# A nanobody against the helix and strand surface of an ABM domain

A surface built from helix, strand and loop poses a mixed chemical problem. Its nonpolar groups benefit from burial, while its polar groups give up water only at a cost, and one partner has to accommodate both. Here the surface belongs to an ABM domain-containing protein from Bacillales, and the partner is a nanobody. The structures and effects on binding are computed, so they are plausible guesses rather than measurements.

Target sequence: MIIIHAFLKVEPIHRNEFLEQAKKVTMPSQEEEGNISYQFFEDPEQPNEFVFIEKWKDQAAITYHEQTSHFKTFVSNVPGLLREPLHVELFEAAARQ

Starting nanobody: EVQLVESGGGVVQPGGSLRLSCAASGFTSVLYEMYWYRQAAGIERELIAAIGALDRTKYVDSVKGRFTISRDNSENTMYLQMNSLRAEDTGLYYCARSRAVLTKEFSEEYIDSWGQGTLVTVSS

A model of the two together, with the target as the first chain:
């Protein structure tokens, strides 16, 4: 299992467009066979600072995701909405049960 | 931990070709801006090529048309195909990673990881 945290600091003037783009990518990503979960959240003390929390089965799932139209649309439209470049953390993990 | 390991350097005659590889671990390379730099003796390290999201690329003028940057995201590996090599291309070649993802313009400001380098010698 691969976990991705993608941190986005959105320009306040672009908040509504960002939220539209974030919602637009979320449901198609959740429908991908290799996706375990795909959600985004906002920091309640840091307005317009968001994180996507993603869980993928393996690298092949991420590679497939990156070829989808919903990923390419997000990558094309979102960078111009941000105050600084997107920051990503990646972890290889196993669930503890 | 991010690790970058270059390979494929060697000795080649002028006009020859080499293909460099940068094997990456500890991150998914497709998300990141990645770079090739070179350092000739007595000269500061210089950017020669970059690759980013959607395989967007940038080259310095001295290598345009001769060098091609690419990557294979399934192998987490970046490549530099170097053709029509010249004596001035001799140097130590480094791959580098930026912590920045999805930028509109490449920025060296965010480079946070470097390989150890691979030596390319173009000798007559």
């Amino acid at each position: 299992m691969i976990i991705i945290h993608a941190f986005l600091k959105v320009e306040p003037i672009h908040r509504n467009e960002f939220l539209e783009q974030a919602k637009k990518v979320t449901m198609p990503s959740q429908e991908e066979e290799g996706n375990i979960s795909y959600q985004f959240f906002e920091d309640p003390e840091q307005p317009n600072e968001f994180v996507f929390i993603e869980k993928w089965k393996d690298q092949a799932a991420i590679t497939y995701h990156e070829q989808t139209s919903h990923f390419k649309t997000f990558v094309s439209n979102v960078p111009g909405l941000l105050r600084e470049p997107l920051h990503v953390e990646l972890f290889e993990a196993a669930a503890r049960q | 931990e991010v690790q970058l390991v270059e390979s494929g350097g060697g000795v080649v005659q002028p006009g020859g070709s080499l293909r460099l590889s940068c094997a990456a671990s500890g991150f998914t390379s497709v998300l990141y801006e990645m770079y090739w730099y070179r350092q000739a003796a007595g000269i500061e390290r210089e950017l020669i090529a970059a690759i980013g999201a959607l395989d967007r690329t940038k080259y310095v003028d001295s290598v345009k048309g001769r060098f091609t940057i690419s990557r294979d995201n399934s192998e987490n590996t970046m490549y530099l195909q170097m053709n029509s090599l010249r004596a001035e291309d001799t140097g130590l070649y480094y791959c580098a990673r930026s912590r920045a993802v999805l930028t509109k313009e490449f920025s060296e400001e965010y480079i946070d990881s470097w390989g150890q380098g691979t030596l390319v010698t173009v000798s007559s």

Numbering runs sequentially along each chain rather than by an antibody scheme, and residues are the nanobody's unless marked as the target's. Each mutant is made from, and compared with, the best design so far, the incumbent. The first incumbent has no reliably predicted position on the target.

## The CDR3 and CDR2 loops

With L102Y in place, predicted binding falls. The nanobody cannot be placed with confidence whether this CDR3 residue is leucine or the larger, aromatic tyrosine, so no contact explains the loss.

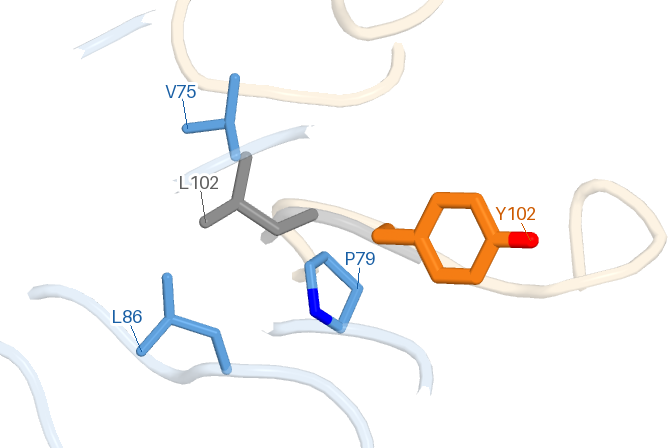
L102Y is shown with the old side chain in gray, the new one in orange, and target V75, P79 and L86 in blue. Only one of the repeated predictions is pictured each time, with dashes for its possible hydrogen bonds; the text follows the consensus of the predictions, so the two can differ.

The predicted affinity of K104R is an improvement over the incumbent, and the mutation is kept. A defined complex now emerges, in which this CDR3 arginine grazes target G80. Arginine offers a broader charged group than lysine, but so light a contact hardly explains the gain.

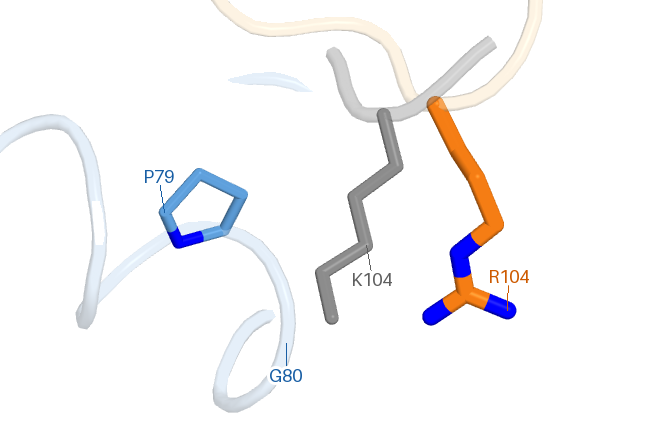
K104R is shown with target P79 and G80.

For this binder, A53P is predicted to hinder binding. The CDR2 alanine just reaches target V75, whereas the proline mutant has no dependable placement. Proline restricts the backbone and may distort the loop.

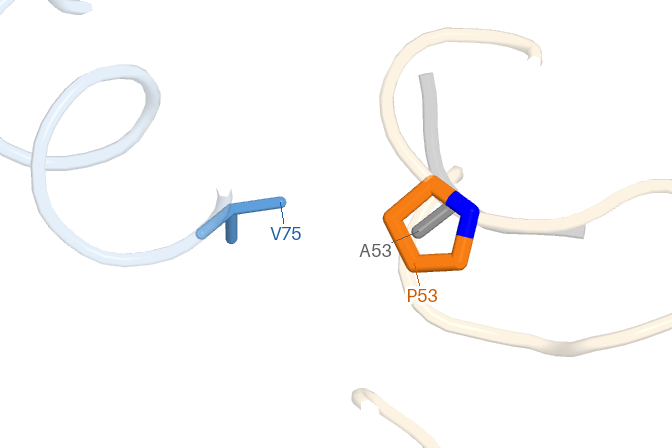
A53P appears with target V75.

## CDR1 and the base of CDR3

T28G+S29A+R99K, placed in the incumbent, shifts predicted binding unfavorably. Beforehand, the T28 backbone hydrogen-bonds to target Q59, S29 bonds to target E66, and R99 brushes target L86, H87 and V88. Afterward the complex is uncertain. Losing the serine hydroxyl is a plausible cost, though it is not tested alone.

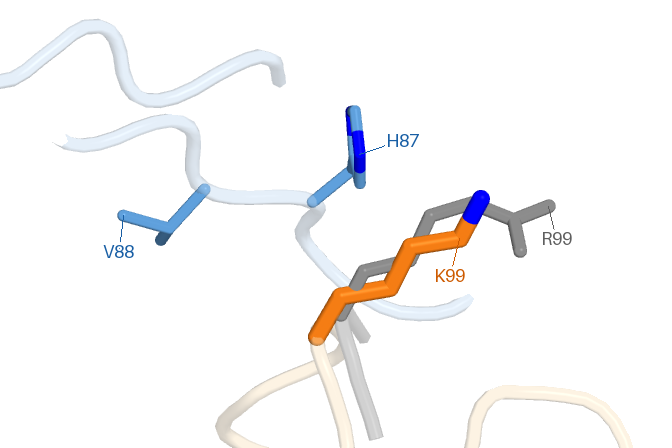
R99K is drawn with target H87 and V88.

With Y32I+R99K in place, predicted binding rises sharply, and both mutations carry forward. Y32 had rested on target L90, yet neither new side chain holds a steady contact. Instead CDR3 realigns: V101 leaves target L86 for H87, while A100 packs against target V88 and pairs with its backbone. This pairing with the strand may underlie the gain, which cannot be assigned to either mutation.

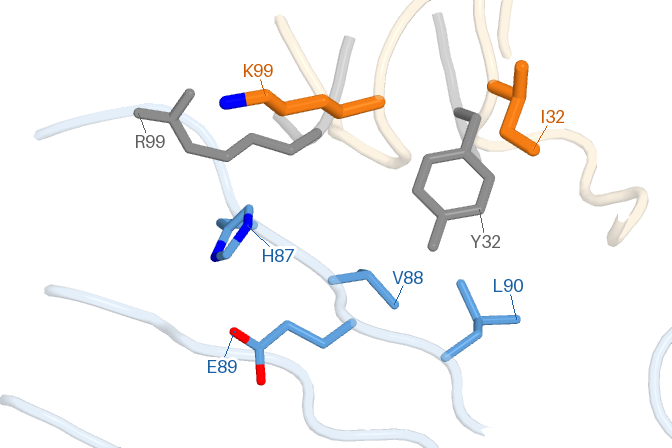
Y32I and R99K are shown with target H87, V88, E89 and L90.

## The helical face

The computed affinity of T28D+L102I marks a decline from the incumbent. D28 keeps the backbone bond to target Q59 but loses threonine's packing there. Like leucine, I102 lies against target V75, P79 and L86 and pairs with the L86 backbone. The visible loss is at position 28, although isoleucine's different branching could also matter.

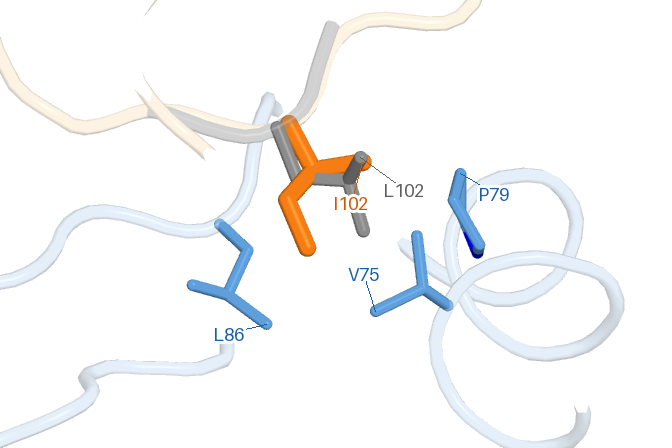
L102I is shown with target V75, P79 and L86.

For this binder, F27R+L31Y+L102W is expected to hinder binding severely. F27 had covered target I2, L90, F91 and E92, L31 had met target F71, and L102 had occupied the patch around target V75. No trustworthy arrangement survives, perhaps because charge and bulk disrupt these largely nonpolar contacts.

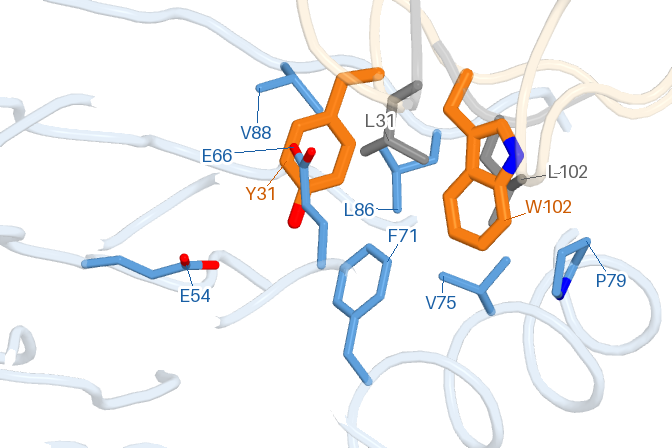
L102W and L31Y appear with target residues including F71, V75, P79, L86 and V88.

Introduced into the incumbent, V30F moves modelled binding in the unfavorable direction. Valine nestles against target E66 and F71. Phenylalanine retains the packing and backbone bond with E66 but loses F71, which suggests that the ring is too large for this niche.

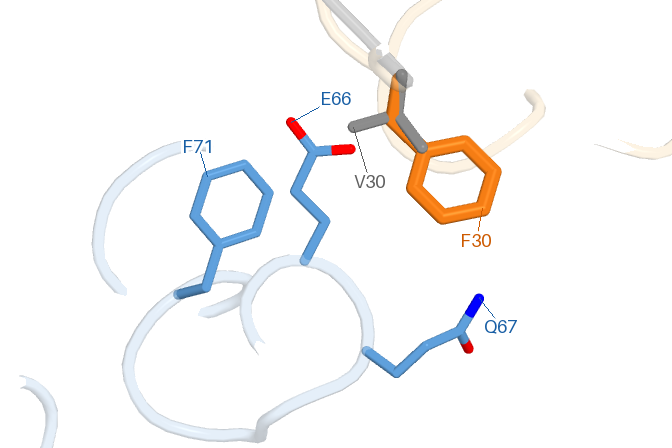
V30F is drawn with target E66, Q67 and F71.

## The strand surface and its adjoining loop

With F27P+V101D+Y110H in place, predicted binding rises, and this mutant becomes the incumbent. P27 keeps target I2 and L90 but gives up F91 and E92, and H110 only skims target P85, where tyrosine had packed. Whereas V101 leaned on target H87, D101 packs against target L86, pairs with its backbone and hydrogen-bonds to the backbone of target V88.

Elsewhere, S29 and I32 reach target L90 and the K99 backbone bonds to target H87, while A100 releases target V88 and T28 loses its packing on target Q59. A carboxylate suits an exposed backbone NH, making D101 an attractive explanation, but the three mutations are not separated.

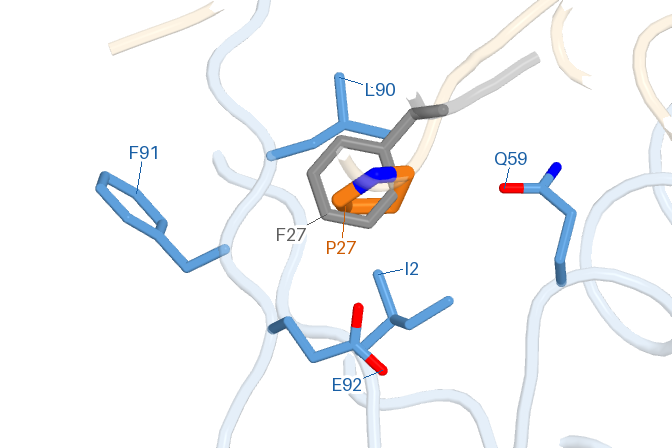
F27P is shown with target I2, Q59, L90, F91 and E92.

In predicted affinity, A100W+T103W is a step down from the incumbent. Both original residues sit against target P85; W100 moves to target H87, and W103 finds no lasting partner. The bonds from K99 to target H87 and from D101 to target V88 disappear, as does the contact of L102 with target P79. The bulky rings probably displace the loop.

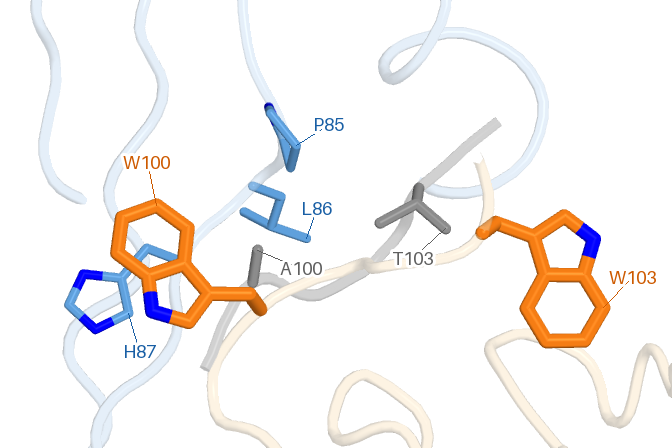
A100W and T103W appear with target P85, L86 and H87.

For this binder, P27F+T28L+V30G is predicted to hinder binding greatly. F27 covers target I2 and L90 as proline does, but L28 loses the backbone bond to target Q59. G30 still bonds to target E66, yet has no side chain to pack against it or target F71. A loosened hold on the helical face is the likely cost.

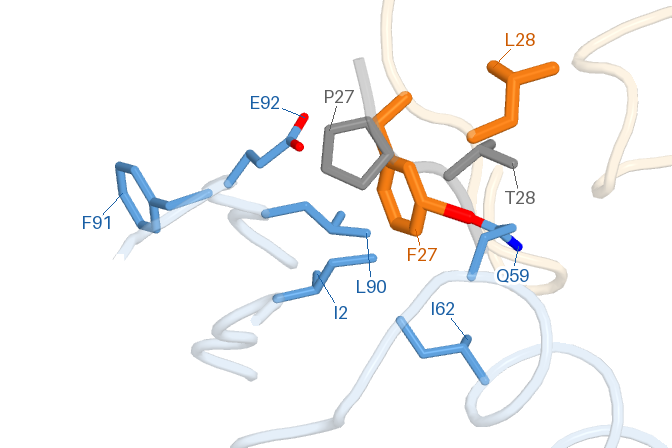
P27F and T28L are drawn with target I2, Q59, I62, L90, F91 and E92.

P27F+V30I, placed in the incumbent, shifts computed binding far downward. F27 adds target Q59, F91 and E92 to proline's contacts, and I30 preserves those of valine. The nanobody moves, however: A100 gains target V88, but S29 leaves target L90, L54 leaves target K72, and K99 loses its bond to target H87. Broader local contact apparently comes at the expense of the overall fit.

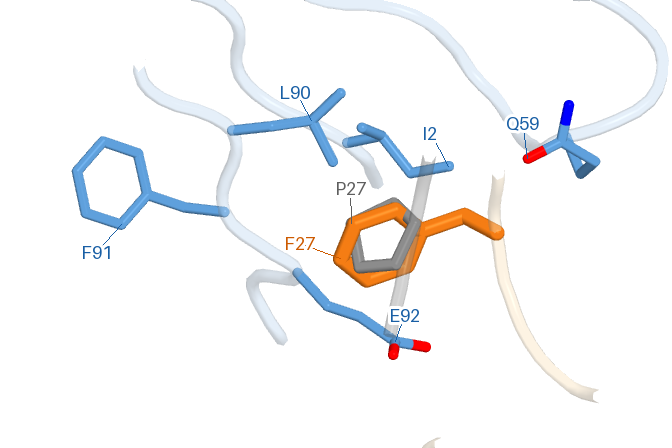
P27F is shown with target I2, Q59, L90, F91 and E92.

With P27T+A100F in place, predicted binding falls steeply. Proline had rested on target I2 and L90, and alanine on target P85; the mutant has no credible docking. Added polarity at 27 or crowding at 100 could be responsible.

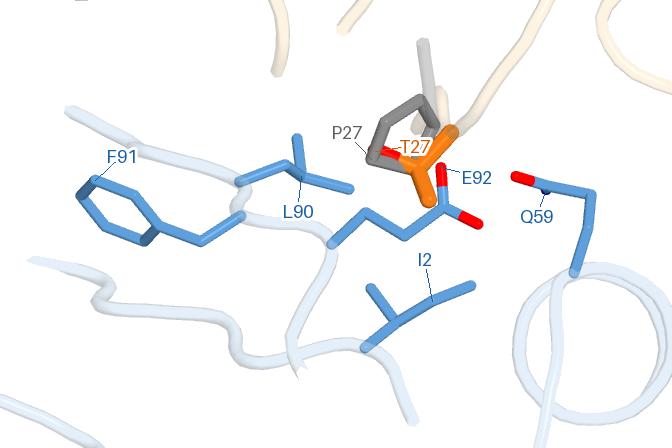
P27T appears with target I2, Q59, L90, F91 and E92.

## CDR3 between strand and helix

The modelled affinity of K99D lies far below that of the incumbent. An aspartate side-chain bond to target H87 replaces the backbone bond. D101 gains packing on target P85 but loses its bond to target V88, while A100 parts from P85 and L54 from target K72. A second carboxylate so near D101 may push the loop out of alignment.

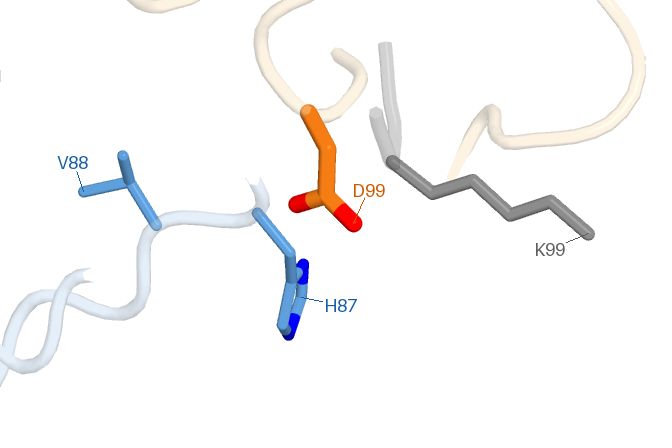
K99D is drawn with target H87 and V88.

For this binder, T28P+D101T is expected to impair binding heavily. Proline lacks a backbone NH, consistent with the lost bond to target Q59. P27 also comes away from target I2 and L90, and S29 from L90. T101 bonds to the backbone of target L86 rather than V88, and L102 takes over the backbone pairing with L86. Both loops are disturbed, so the blame cannot be divided.

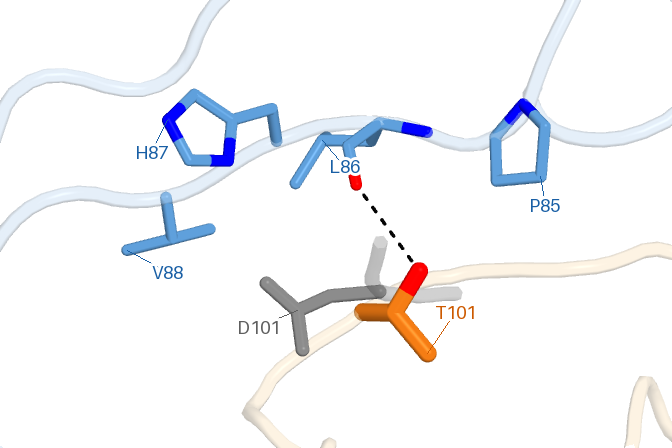
D101T is shown with target P85, L86, H87 and V88.

Placed in the incumbent, the reversion R104K shifts predicted binding unfavorably. Arginine brushes target P79, G80 and L82, whereas lysine makes no persistent contact. This agrees with the earlier K104R result and suggests that the flat guanidinium group better suits the end of the helix.

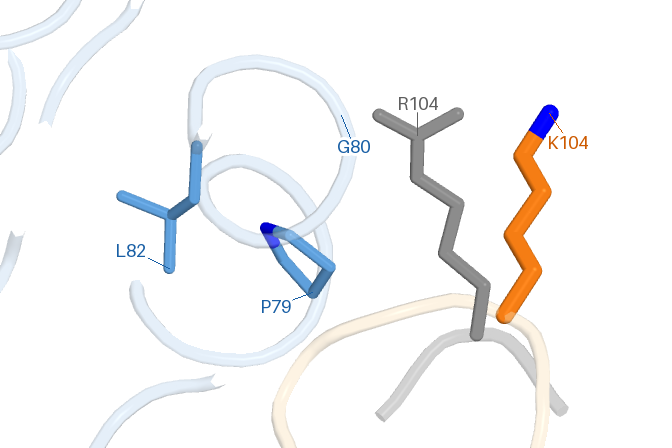
R104K appears with target P79, G80 and L82.

With T28L+D101T in place, predicted binding drops sharply. L28 keeps the backbone bond to target Q59. T101 stays paired with target L86 but packs against target V88 instead of bonding to it. The K99 backbone switches from target H87 to V88, A100 leaves target P85, and L54 leaves target K72. Both D101T mutants lose aspartate's bond to the strand, a plausible shared cause, though both also alter T28.

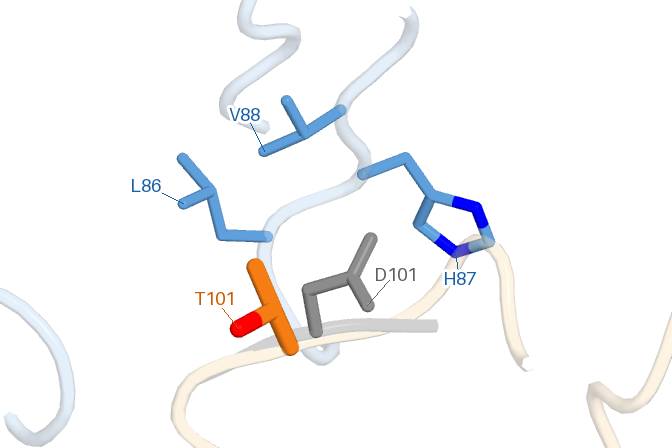
D101T is drawn with target L86, H87 and V88.

## The assembled interface

The best design overall carries F27P+Y32I+R99K+V101D+K104R+Y110H. It is predicted to bind far better than the starting nanobody, and its interface is modelled with moderate confidence.

Final nanobody: EVQLVESGGGVVQPGGSLRLSCAASGPTSVLIEMYWYRQAAGIERELIAAIGALDRTKYVDSVKGRFTISRDNSENTMYLQMNSLRAEDTGLYYCARSKADLTREFSEEHIDSWGQGTLVTVSS

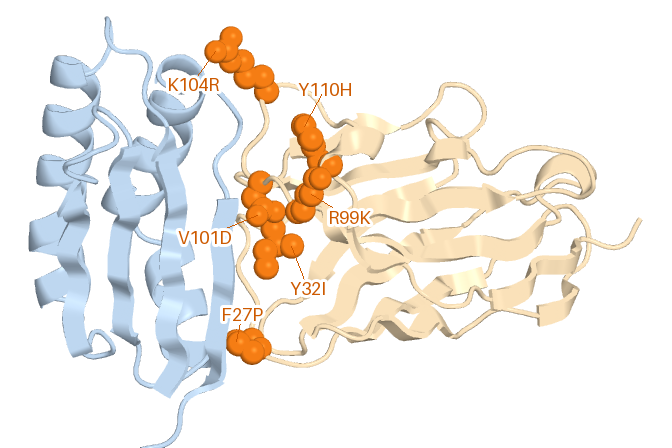
The whole final complex shows the target in pale blue, the nanobody in pale orange, and the side chains that differ from the start as orange spheres.

The predictions favor compact nonpolar side chains over the target's hydrophobic patches. P27 covers target I2 and L90, V30 and L31 meet target F71, and L54 and L102 gather around target V75. Small residues, A100 and T103, lie against target P85.

They also favor hydrogen bonds that hold the loops in register. In CDR1, the T28 backbone engages target Q59, while the S29 hydroxyl and V30 backbone engage target E66. In CDR3, the K99 backbone bonds to target H87, and aspartate at 101 links the backbones of target L86 and V88. At the rim, position 104 is better served by arginine than by lysine.

Single mutations argue against phenylalanine at 30, proline at 53, aspartate at 99 and tyrosine at 102. Combined mutations argue, less specifically, against large rings at 100 and 103 and against replacing P27, T28 or D101. Overall, the predictions favor side chains small enough to let CDR1 and CDR3 keep their backbone bonds to the target at the same time.